The target is a peptidyl-prolyl cis-trans isomerase from Bacteroidales.

Target sequence: MATKENKYVNVAYKLYTTEDGEKEMVEEATAEHPFQFITGLNTTIDAFEEEILKLNKGDKFDFVITKDKAYGEYDEEHVFDLEKKIFEVDGHFDDKNIVEGAIVPLMDNEGHRMNGAVLAVEENTVTVDLNHPLAGADLNFVGEVTEMRDATNEEIQGMINMMSGEGCSCGCDSCGSDCEEGCGGHCH

Starting minibinder sequence: SKLYFYNDEFYQIYSEIMKEAKSEEEIEELAKKYEEEYLKKYPYMYMYVKGLFYLMRKMLKRILRKLQ

The predicted pose of the binder on its target:
């Protein structure tokens, strides 16, 4: 019996956005290097996956996901002035790398990771933009489904393990199979 | 709650491309190479990573154009 919602999918596509009335190609996945994913694992934009699930292998597509179903509006409240001090390396501000246009990795006290685009470098502050890179954009995906089939249990488990950072809650280094003896009997 | 700057894999990639690339073509070539490697490690974050590398390429090209 086929699994209900876990399809293994390859798509080749070009992604376009519209800014200032101009269509811009943002990214592509080619037939030689397609986007491979498993549906039902919350690894894509929900609206994208919903459209792809209507299709079969060999079907072409051209659809728009509006920003409210993609990455949302650009939000000025996600722009912060940060102390230059936090960007010091060995006690010195890294003025070669921390420039307008740079992308800087940041982390909060809880370990939540994010990337900021540097908008300005001032005397004592660096202004960073924490919006998603595609916030404010409608997304036009144009392409073809190059594979569509039920995912195998091994494929599903392998993806889940990657999403969990080492596979399972039992602390095993590998969770491609049951590892009850290796993890104190809690892996599945 | 404060924000902390840290050295991560993406920042190392950004820094390497910024140091090495001398043309928009080299930015694209290097970014494509690193993007493919990064996506092998994090396939579950595909769309986020593609967006991040798009921003990186756009910004690096902008910086390069200012130097010319």

All structures and outcomes here are computed predictions, not laboratory measurements.

## Variant 1: Y44F

The binder's loop residue Tyr44 rests against target Thr43, Met162 and Met163. Introducing Y44F leaves predicted affinity about the same. Phe44 keeps both methionine contacts but loses Thr43, suggesting that the hydroxyl adds little. The starting design remains the template, the best design so far and the one mutated next.

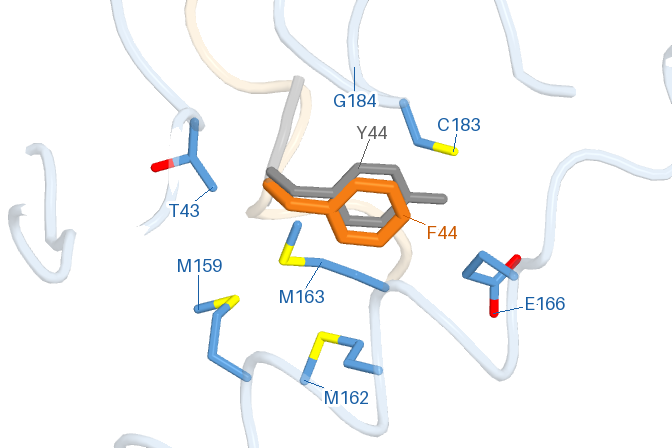
Y44F near target Thr43, Met162 and Met163, with the old side chain gray, the new one orange and target residues blue. Here and below, any dashes link polar atoms that lie close in one sampled model; the text counts only contacts that most of the models share.

## Variant 2: S15N, Y54N, R57M

In the binder's helices, Ser15 grazes target Asn97 and Arg57 grazes Val26, while Tyr54 hydrogen-bonds to target Glu24 and contacts Val26 and Leu134. In simulations, this variant binds far less favorably than the template. No reliable pose emerges. Losing Tyr54's ring is a plausible cause, though the mutations cannot be separated.

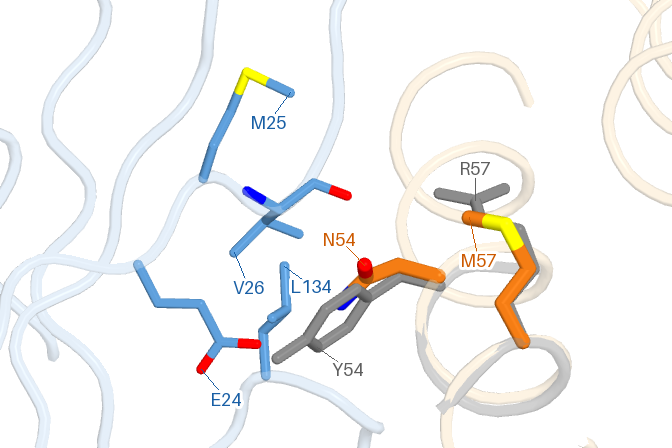
Y54N and R57M, overlaid on the template's pose, near target Glu24, Val26 and Leu134.

## Variant 3: K2H, F5W, R57A

The binder's loop residue Phe5 meets target Phe87, Val104 and Pro105. Lys2 only brushes target Met107 through Asn109, as Arg57 does Val26. The modelled complex is far weaker than the template's, with no dependable pose. Tryptophan may crowd the site, but either other mutation could contribute.

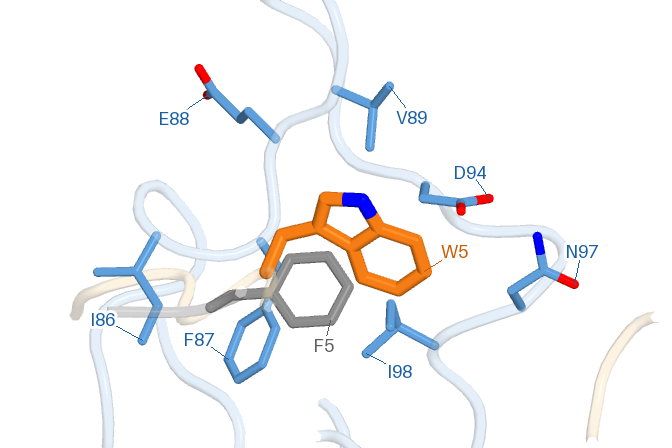
F5W, overlaid on the template's pose, near target Phe87, Val89 and Ile98.

## Variant 4: F5I

Here binder Phe5 changes alone, beside target Phe87, Val104 and Pro105. Introducing F5I roughly preserves predicted affinity, and the template stays. Ile5 retains only Phe87, but binder Tyr14 and Met59 gain target Ile103, and binder Arg62 forms a salt bridge with Glu100. These gains may offset the missing ring.

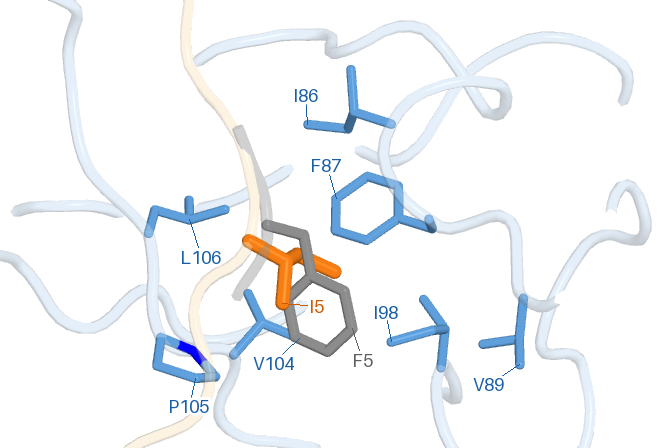
F5I near target Phe87, Val104 and Pro105.

## Variant 5: Y14I, Y44V, Y54F

Three binder tyrosines change: Tyr14 on target Ala102, Tyr44 on Thr43, Met162 and Met163, and Tyr54 on Glu24, Val26 and Leu134. Simulated binding is much less favorable than the template's, and the binder cannot be placed reliably. Removing two rings and Tyr54's hydrogen-bonding hydroxyl may weaken several patches at once.

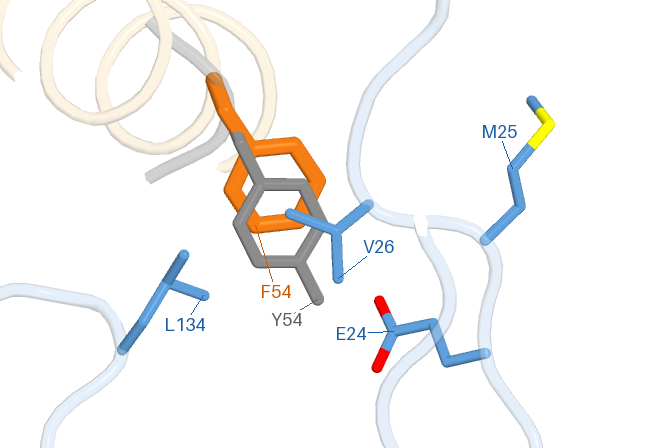
Y54F near target Glu24, Val26 and Leu134.

## Variant 6: Y14F

Tyr14, in the binder's first helix, lies against target Ala102. The Y14F complex is predicted to be tighter than the template's. Phe14 keeps Ala102 and adds target Ile103, so this nonpolar patch probably suits a ring without a polar hydroxyl. This variant becomes the template.

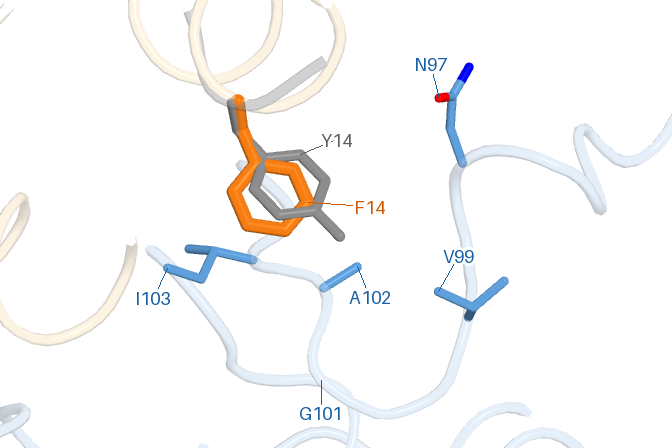
Y14F near target Ala102 and Ile103.

## Variant 7: S15L

The neighboring binder residue, Ser15, scarcely reaches target Asn97. Introducing S15L greatly raises predicted affinity. Leu15 takes over the Asn97 contact from binder Met18, while binder Tyr11 gains target Ile103. Leucine's longer reach and preference for helices may help seat this segment. S15L joins Y14F in the template.

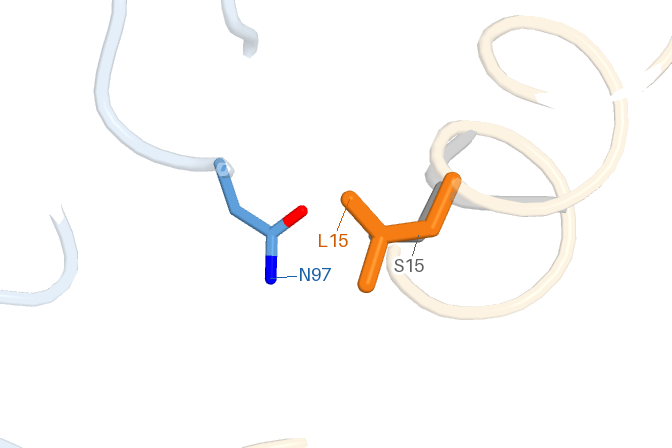
S15L beside target Asn97.

## Variant 8: D8G, Y42E, L55I

Binder loop residues Asp8 and Tyr42 touch target Pro105 and Glu166, respectively, while helical Leu55 spans target Ile103 and Pro133. In simulations, the variant binds far less favorably than the template. Gly8 hardly reaches Pro105, and Glu42 has no lasting contact, perhaps repelled by Glu166. Ile55 keeps only Pro133, and binder Phe10, Tyr11 and Phe14 also lose Ile103. That lost packing may explain the drop, without singling out a mutation.

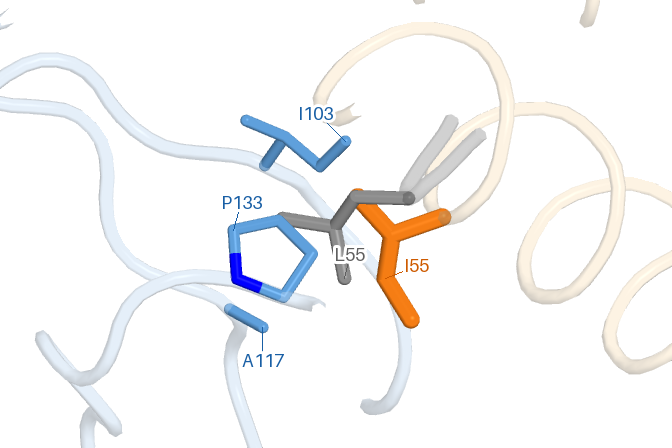
L55I near target Ile103 and Pro133.

## Variant 9: Y11D

Tyr11, in the binder's first helix, covers target Ile103 and Pro105. The Y11D complex is predicted to be far weaker than the template's, and its pose is uncertain. A short, charged side chain is probably a poor substitute for a ring here, since burying it costs hydration without supplying a partner.

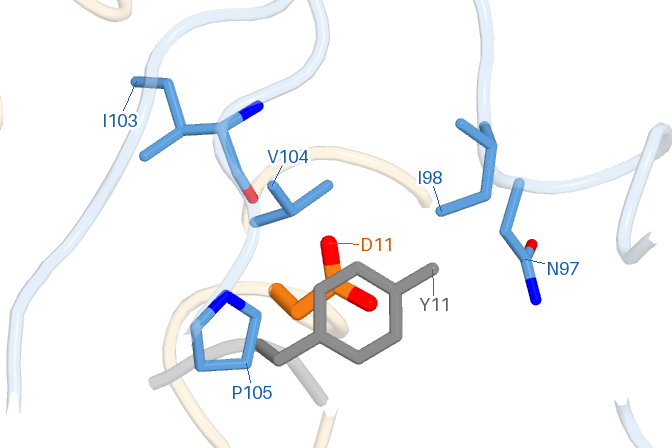
Y11D near target Ile103 and Pro105.

## Variant 10: R57L

Arg57, in the binder's third helix, has no persistent target contact in this template. Introducing R57L lowers predicted affinity. Leu57 has none either, so direct contacts do not explain the result. The effect may be indirect, as binder Tyr54 loses its hydrogen bond and packing with target Glu24.

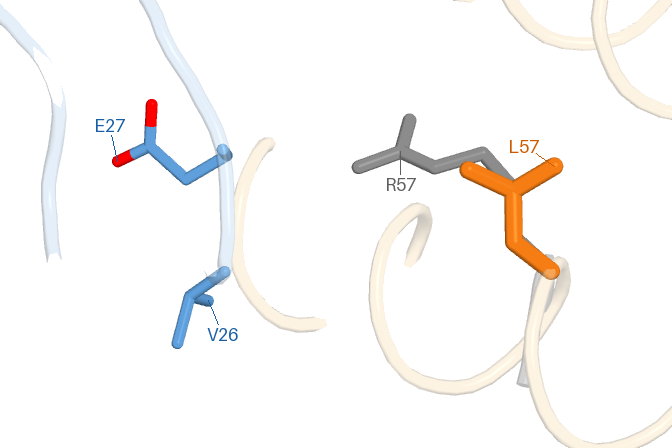
R57L near target Val26 and Glu27.

## Variant 11: L3A

Leu3, in the binder's opening loop, nestles among target Leu82, Asp108 and Met114. Simulated binding of L3A is much less favorable than the template's. Ala3 reaches only Leu82, suggesting that a methyl group is too small to fill this largely nonpolar site.

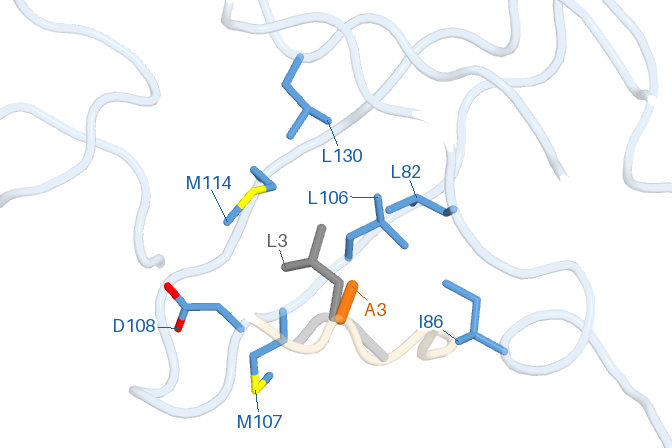
L3A near target Leu82, Asp108 and Met114.

## Variant 12: M47L, Y48A, L55R

Along the binder's third helix, Met47 contacts target Thr44, Ile45 and Phe48, Tyr48 skims target Asn115, and Leu55 meets target Ile103 and Pro133. The modelled complex is far weaker than the template's. Leu47 trades target Phe48 for Phe35, Ala48 makes no lasting contact, and binder Tyr46 loses its hydrogen bond to target Tyr13. Arg55 keeps leucine's partners and hydrogen-bonds to the target's Asn131 backbone. Altered packing or charge beside nonpolar residues could be responsible.

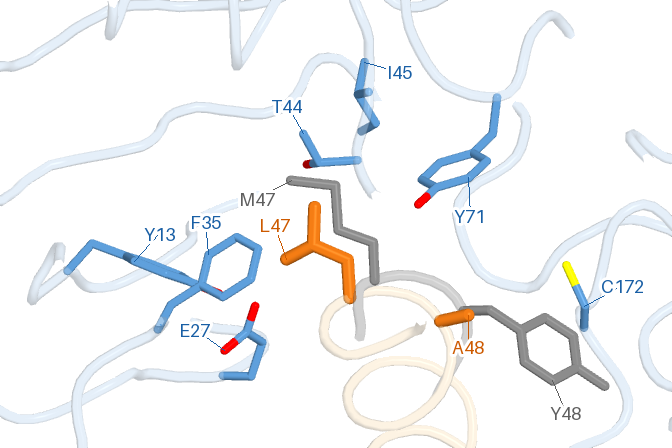
M47L and Y48A near target Phe35, Thr44, Ile45 and Cys172.

## Variant 13: L55M

Binder Leu55, against target Ile103 and Pro133, now changes alone. Introducing L55M keeps predicted affinity about level. Met55 holds both contacts, so a flexible nonpolar chain of similar size appears to serve equally well. The template retains leucine.

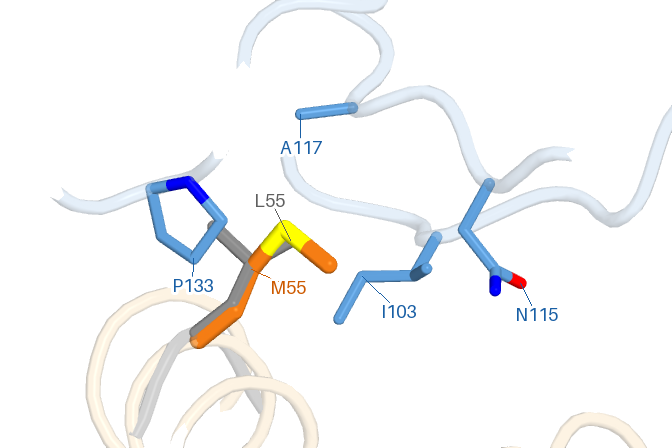
L55M near target Ile103 and Pro133.

## Variant 14: D8W, Y11V, I63T

Binder Asp8 touches target Pro105, Tyr11 covers Ile103 and Pro105, and third-helix Ile63 meets Gly101. In simulations, the variant binds far less favorably than the template. The pose shifts: Trp8 lies against target Val89, Asp94, Asn97 and Ile98, Val11 moves to Asn97 and Val104, and Thr63 makes only glancing contact. Binder Phe14 loses Ile103, and Met47 loses target Thr44 and Ile45. The new contacts apparently cannot replace the original packing.

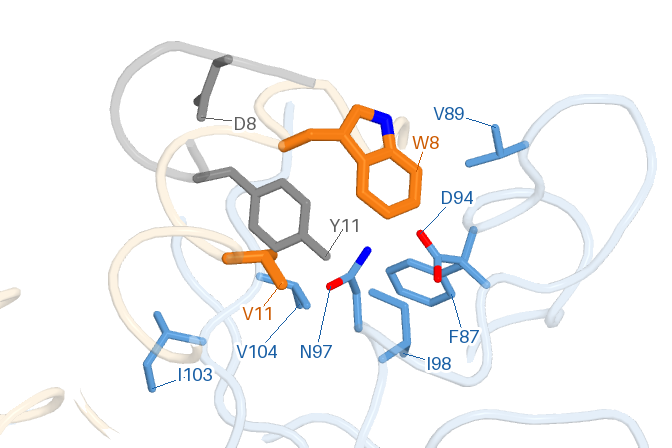
Y11V and D8W near target Val89, Asn97, Ile98 and Val104.

## Variant 15: Y4F, Y6K, L52F

Binder Tyr4 and Tyr6 form backbone hydrogen bonds with target Met107 and Pro105, respectively. Tyr4 also hydrogen-bonds to target Asn109, Tyr6 lies against target Arg113, and helical Leu52 touches target Asn115. The predicted complex is much weaker than the template's, with no trustworthy pose. Lys6 may repel Arg113, although the lost hydroxyl at position 4 or added bulk at 52 could also matter.

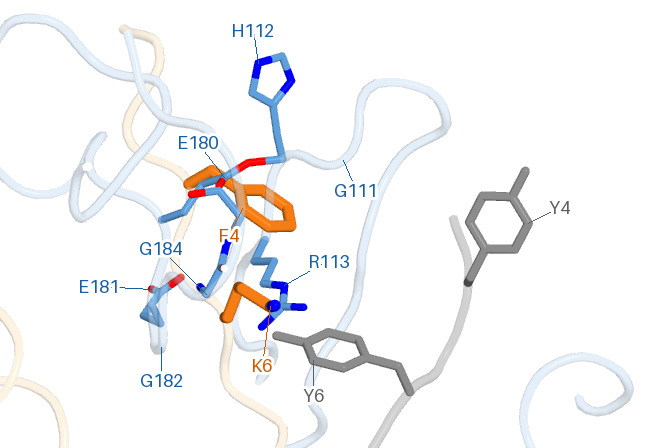
Y4F and Y6K, overlaid on the template's pose, near target His112 and Arg113.

## Variant 16: Y6D, G51A, R62K

Binder Tyr6 contacts target Pro105, Leu106, Met107 and Arg113. In the third helix, Gly51 grazes target Pro133 and Arg62 has no stable target partner. Introducing these mutations raises predicted affinity. Asp6 keeps the backbone bond to Pro105 and adds a salt bridge and a backbone hydrogen bond with Arg113. Ala51 settles against Pro133, while Lys62 remains unengaged. Charge pairing and the added methyl group may both help, but neither is tested alone. All three mutations enter the template.

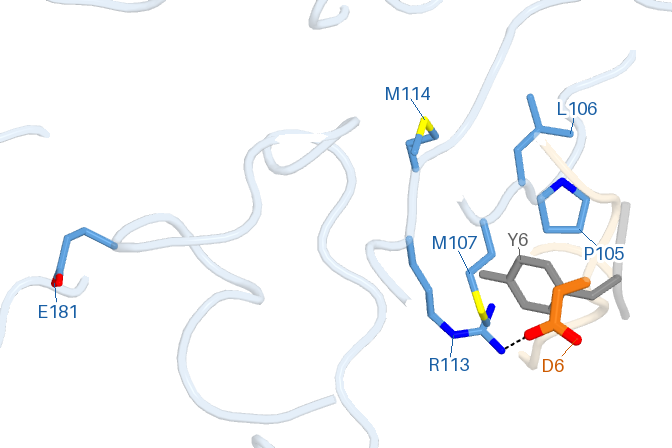
Y6D near target Pro105, Met107 and Arg113.

## Variant 17: L3K, F14V, Y54L

Binder Leu3 contacts target Leu82, Asp108 and Met114, Phe14 covers Ala102 and Ile103, and Tyr54 meets Val26 and Leu134. Simulated binding is far less favorable than the template's. The pose shifts, with Lys3 leaving leucine's site and taking over binder Tyr4's backbone bond to target Met107. Val14 scarcely reaches Ile103, whereas Leu54 keeps both partners. Lost nonpolar packing at positions 3 and 14 is a likely, though unproven, cause.

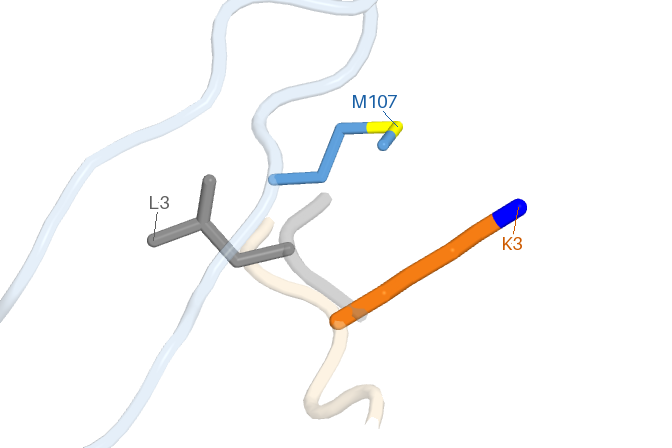
L3K near target Met107, with the template overlaid on the variant's pose.

## What the predictions favor

The best design is variant 16, which carries Y6D, Y14F, S15L, G51A and R62K and is predicted to bind far better than the start.

Final sequence: SKLYFDNDEFYQIFLEIMKEAKSEEEIEELAKKYEEEYLKKYPYMYMYVKALFYLMRKMLKKILRKLQ

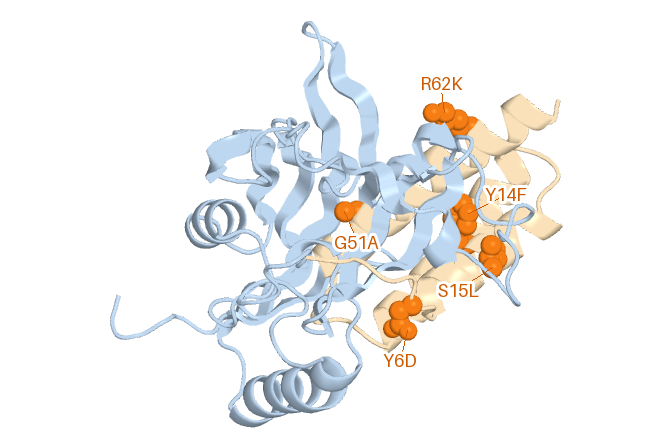
The final complex, with the target pale blue, the binder pale orange and side chains that differ from the start as orange spheres.

In the binder's opening loop, the predictions favor leucine at position 3 and backbone pairing from positions 4 and 6 to target Met107 and Pro105. Position 5 accepts phenylalanine or isoleucine. In the first helix, they favor aromatic rings at 11 and 14 around target Ile103, with phenylalanine preferred at 14, and leucine at 15 against target Asn97.

Further along the binder, position 44 accepts tyrosine or phenylalanine beside the target's methionines, and 55 accepts leucine or methionine. An acid at 6 facing target Arg113, alanine at 51 against target Pro133, and keeping Met47 and Tyr54 also look favorable, though that evidence comes only from combined mutations.

The predictions disfavor shrinking binder Leu3, putting an acid at 11, replacing Arg57 with leucine, and combinations that pull the binder's nonpolar side chains away from target Ile103.